# A helical minibinder against rice transcription elongation factor 1 homolog

The starting design is a 91-residue minibinder that lays its second and third helices against transcription elongation factor 1 homolog from Oryza sativa subsp. japonica. None of these binders has been made or assayed, and all structures and outcomes are computed.

Target sequence: MGKRKSAAKPPPKKRMDKLDTVFSCPFCNHGSSVECRIDMKNLIGEASCRICQENFSTTVNALTEPIDIYSEWIDECERVNNVEDDDGA

Starting sequence: SLFRRLVRRQRRRVRRYERYFPPRILRFLLLLIRILERAESIRHMRFYVNLARILVDFIRYYLRRNGVPDEEAAENEAALAALEAEAAANQ

The two are predicted to dock like this:
């Protein structure tokens, strides 16, 4: 055991190790499969899964972050599911 | 039900550990919880179980990052594994 126990009391770091490597696709559940892109020239944000190729796009502003785009995608997925249940009756 | 109890537990954990989540992450976690609490359809159970795993994994990530012990990790993983197995078997 040459090293100190880092799990017991690690020093906090002011650092946002983003979740861009842990964004899972809600459809195929493959980890690290979702990429979020922000085009500030056209003010468009996109989220897409590299495995099942589901995607989503929305308008963005200067304060938008990747998690905001992912959140909107999840919310839209739920809306679509609810419409399918109602229409299928 | 196992799903409902799992979601209720995550809502409690999000509120208990709120200070460890950046504001945008907290908003996302609360969105997931609202969707999962409204989930009634068995037709989309795989989608809802996928979201439940995302919720559990996000909370665990931020607790670990902040050095907070996650004493419920094994119970949450067991519940997810059971729900995932049931969702795969139904369709």

Binder helix 2 follows an acidic target helix, placing Phe28 against target Ile67, Tyr70 and Ser71, while its arginines pair with target Glu65, Asp68 and Glu78. On helix 3, binder Phe47 meets target Pro26, Cys77 and Glu78, and binder Phe58 meets target Leu19, Phe23 and Ile67.

## Isoleucine in place of Tyr62, phenylalanine in place of Arg65

This design is predicted to bind far worse than the start. Binder Arg65 originally rests on target Met16, and Tyr62 grazes target Met16 and Leu19. The changed binder has no reliable placement, so contacts cannot explain the loss.

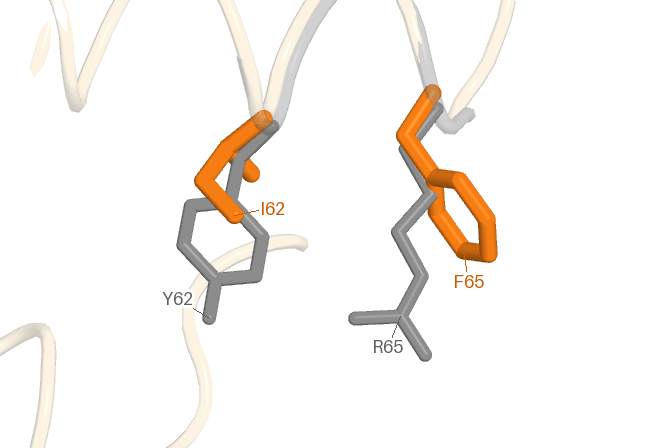
Ile62 and Phe65 (orange) with the overlaid old side chains (gray); target residues, blue in other close-ups, are too distant to appear. The close-ups each come from a single predicted structure, whose polar contacts are dashed; the text goes by what most predictions agree on, which may be fewer bonds.

## Tyrosine in place of Ile42, methionine in place of Arg46, tryptophan in place of Phe47

The predicted effect is roughly neutral, and the parent sequence stays. Binder Trp47 keeps the phenylalanine's partners and adds target Phe27, while positions 42 and 46 make no lasting contact before or after. The individual effects could be small or could cancel.

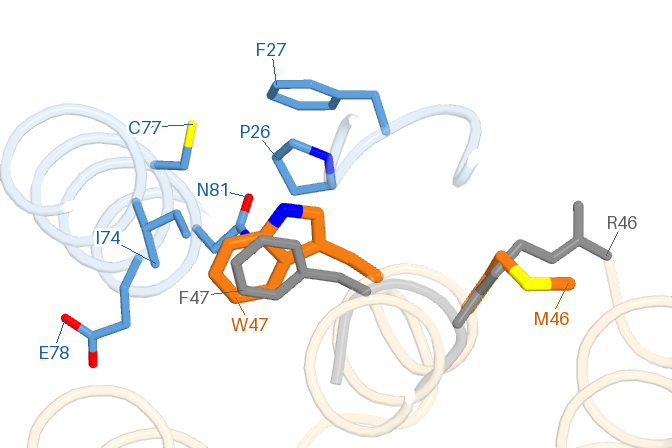
The changes to Trp47 and Met46, with target Pro26, Phe27, Cys77 and Glu78.

## Asparagine in place of His44

The design probably ranks lower and is set aside. Binder His44, in the loop between the contacting helices, touches target Asn81 and hydrogen bonds to Asp85. The shorter asparagine bonds to Asn81 instead, perhaps a poor exchange for a charged partner.

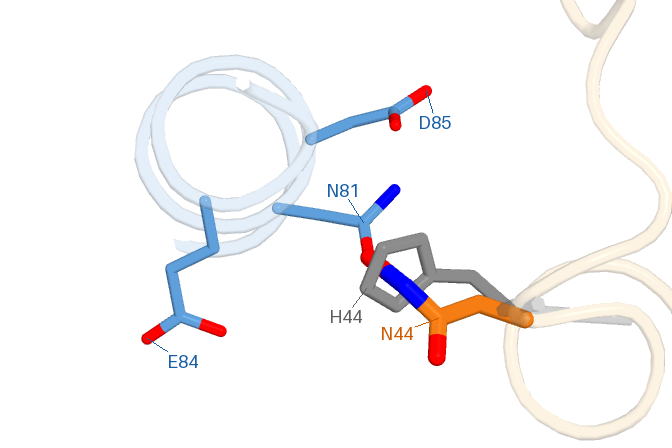
Asparagine in place of His44, near target Asn81, Glu84 and Asp85.

## Valine in place of Phe47, alanine in place of Tyr62

The modelled interface deteriorates sharply, leaving no dependable binding arrangement. Losing the ring that covers target Pro26, Cys77 and Glu78 is a plausible cause. However, both designs that replace binder Tyr62 fare badly, so it may matter despite its light contact.

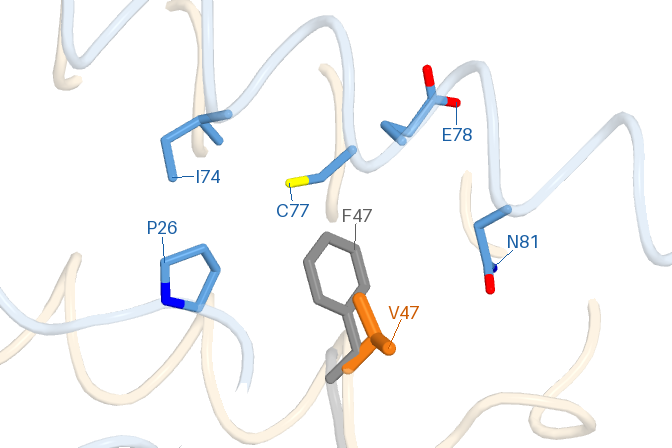
Valine in place of Phe47, with target Pro26, Cys77 and Glu78.

## Lysine in place of Arg24, methionine in place of Leu29

This pair ranks higher and gives the new parent sequence. On helix 2, binder Lys24 keeps the hydrogen bond to the target Leu63 backbone and the salt bridge to Asp68, but loses the bridge to Glu65. Binder position 29 has no steady partner either way. The contacts offer no clear reason for the gain.

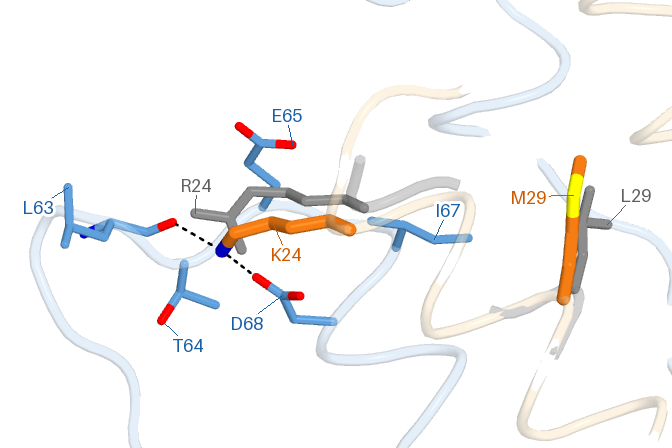
The changes to Lys24 and Met29, with target Leu63, Glu65 and Asp68.

## Tryptophan in place of Phe47

The modelled interaction gets stronger, and the change is carried forward. In the parent sequence, binder Phe47 touches target Pro26 and Cys77. Tryptophan also reaches target Phe27 and Ile74 and hydrogen bonds to Glu78. Binder Phe28 and Leu32 gain contact with target Ile74, and binder Tyr48 bonds to target Glu78.

The larger indole, with its NH donor, seems to suit a hydrophobic patch with an acidic rim. Its earlier neutral showing may reflect the accompanying changes or the different parent sequence.

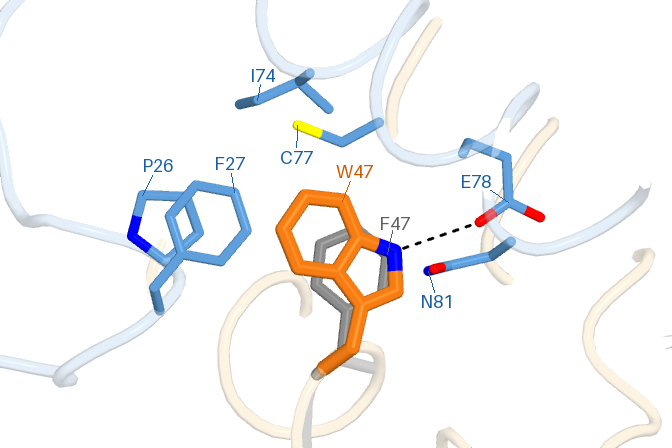
Tryptophan in place of Phe47, among target Pro26, Phe27, Ile74, Cys77 and Glu78.

## Valine in place of Ile33

Here the predicted effect is negative, so the parent sequence stands. Neither side chain at this helix 2 position steadily touches the target. Contacts gained elsewhere, including a salt bridge from binder Arg27 to target Asp68, leave the decline unexplained.

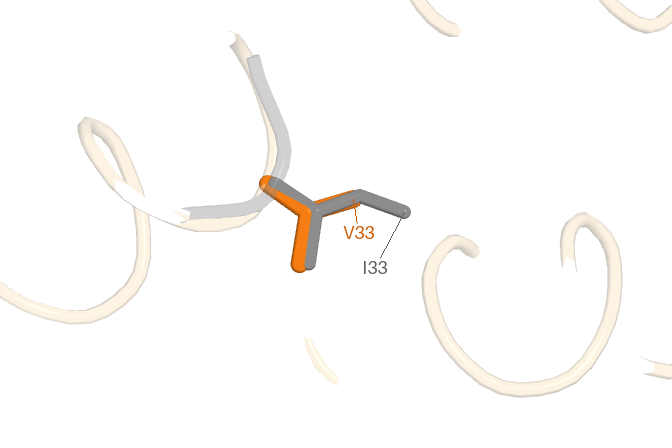
Valine in place of Ile33, with no target residue near enough to show.

## Phenylalanine in place of Leu6, valine in place of Ile33, arginine in place of Glu40

The design is predicted to bind better, and all three changes enter the parent sequence. None of these positions holds a target contact before or after, and binder Trp47 and Tyr48 lose their hydrogen bonds to target Glu78, although Trp47 now lies against it.

Reversing the charge at loop position 40 may suit the target's acidic tail, and Phe6 in helix 1 may alter internal packing. Neither idea is tested separately, and Val33 alone is unfavorable in the previous design.

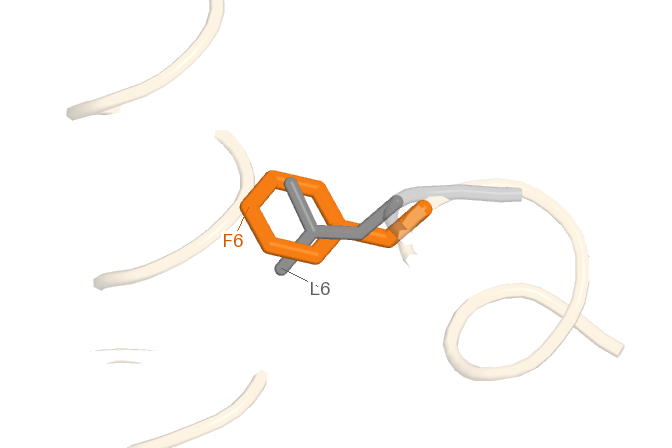
Phenylalanine in place of Leu6, with no target residue close by.

## Asparagine in place of Phe28, tyrosine in place of Asn50

This design ranks far lower, and its position on the target is uncertain. In the parent sequence, binder Phe28 covers target Ile67, Tyr70, Ser71 and Ile74, while binder Asn50 bonds to the backbone of target Pro26. Lost hydrophobic cover, a bulky ring at a compact polar site, or both could be responsible.

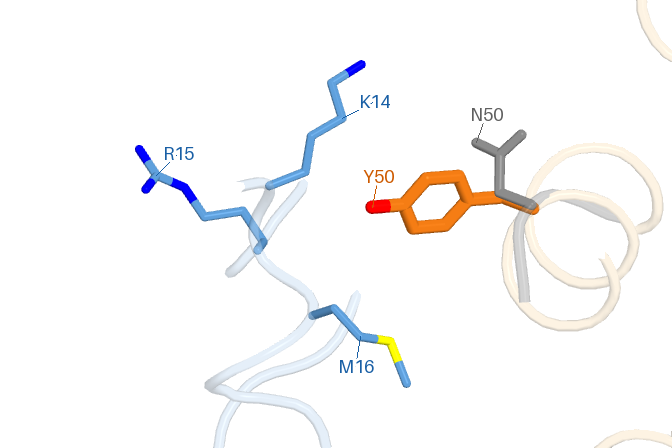
Tyrosine in place of Asn50, with the old binder overlaid on the new pose, near target Lys14, Arg15 and Met16.

## Histidine in place of Ile35, methionine in place of Trp47, threonine in place of Tyr48

The modelled interaction gets much weaker. Binder His35 stays against target Glu78 and adds a hydrogen bond to Asp75. Binder Met47 gains target Asn81 but gives up Pro26, Ile74 and Glu78, and Thr48 loses a faint contact with target Asn82. Removing the broad indole is a likely contributor, though its share cannot be separated.

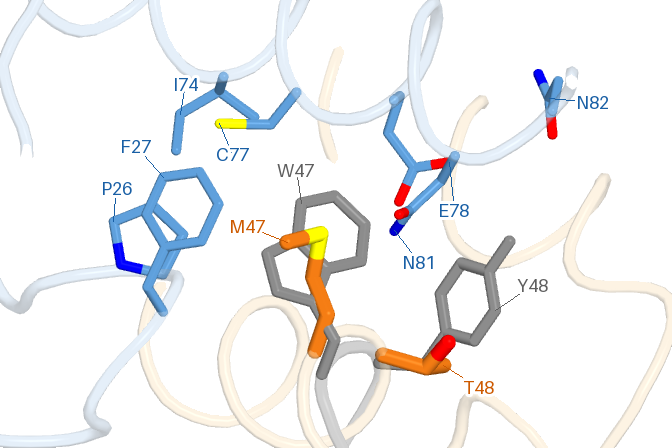
The changes to Met47 and Thr48, with target Pro26, Phe27, Ile74, Glu78 and Asn82.

## Histidine in place of Tyr61

Predicted binding is about the same, and tyrosine stays. Both rings on binder helix 3 rest against target Leu19, and histidine also touches Lys18, suggesting that this edge position tolerates either.

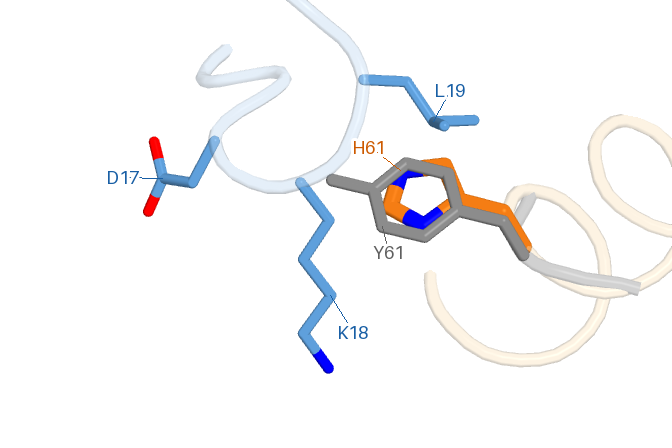
Histidine in place of Tyr61, beside target Asp17, Lys18 and Leu19.

## Asparagine in place of His44, proline in place of Glu71

The predicted effect is strongly negative. Binder Asn44 keeps a bond to target Glu84 and adds one to Asn82, but leaves Asn81 and Asp85. Binder Trp47 also loses target Pro26 and Phe27. Binder position 71 stays off the interface, though proline could distort its loop. Asn44 alone is probably unfavorable too, so both changes may contribute.

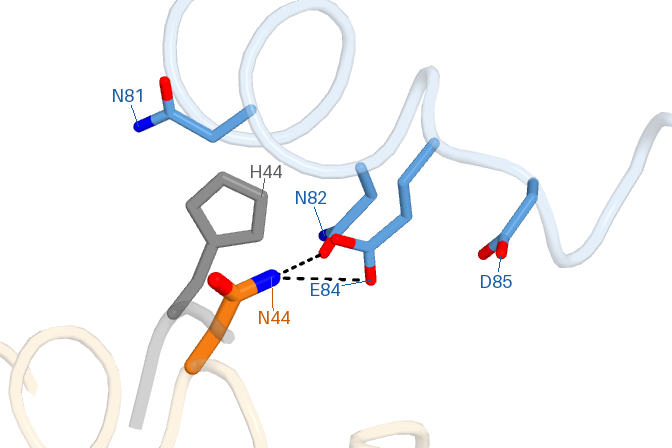
Asparagine in place of His44, with target Asn81, Asn82, Glu84 and Asp85.

## Valine in place of Ile25

The binder is predicted to bind worse. Both side chains on helix 2 touch target Ile67, but with valine, neighboring Lys24 loses that contact and binder Ser41 loses its bond to target Asp85. The smaller side chain may loosen the fit, despite restored hydrogen bonds to target Glu78.

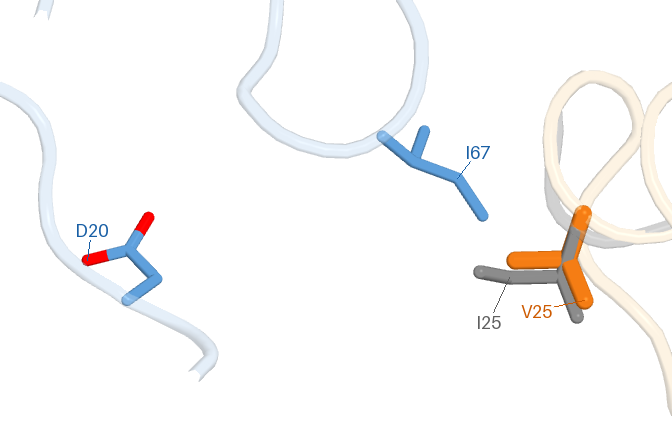
Valine in place of Ile25, near target Asp20 and Ile67.

## Asparagine in place of Phe58

The modelled interface deteriorates greatly. Binder Phe58 spans target Leu19, Phe23 and Ile67, whereas asparagine touches only Val22. Binder Phe28, Leu32 and Trp47 all lose target Ile74, suggesting that a small polar residue in this hydrophobic patch unsettles both helices.

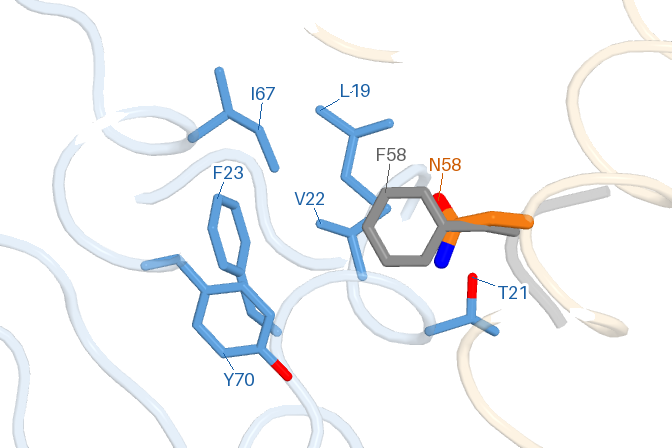
Asparagine in place of Phe58, among target Leu19, Val22, Phe23 and Ile67.

## The final design and what the target wants

The best design carries Phe6, Lys24, Met29, Val33, Arg40 and Trp47. It ranks far higher than the start, with a confidently predicted interface.

Final sequence: SLFRRFVRRQRRRVRRYERYFPPKILRFMLLLVRILERARSIRHMRWYVNLARILVDFIRYYLRRNGVPDEEAAENEAALAALEAEAAANQ

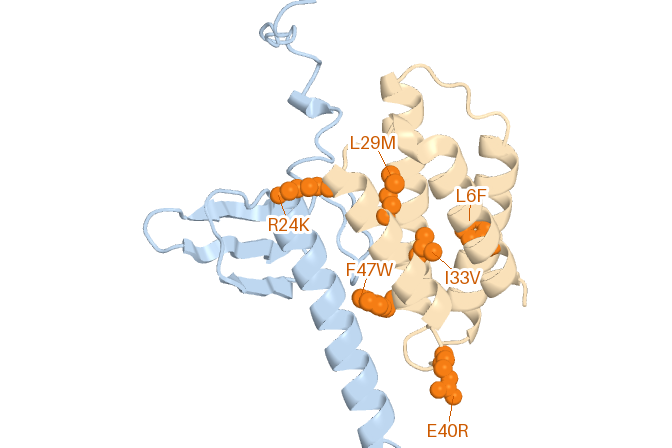
The final complex, with the target pale blue, the binder pale orange and changed side chains as orange spheres.

The predictions favor large aromatic side chains on the target's hydrophobic patches. Single changes support binder Trp47, against target Pro26, Phe27, Ile74 and Cys77, and binder Phe58, against target Leu19, Phe23 and Ile67. Binder Phe28, Asn50 and Tyr62, which now bonds to target Asp20, look worth keeping, though that evidence comes from combined changes.

Around this core, the models favor isoleucine over valine at binder position 25, and probably histidine at 44, facing target Glu84 and Asp85. Binder Lys24 and Arg34 supply positive partners for target Asp68 and Asp75, and binder position 61 accepts tyrosine or histidine. The predictions argue against small or polar replacements for the central aromatics, and against trading hydrophobic packing for extra hydrogen bonds.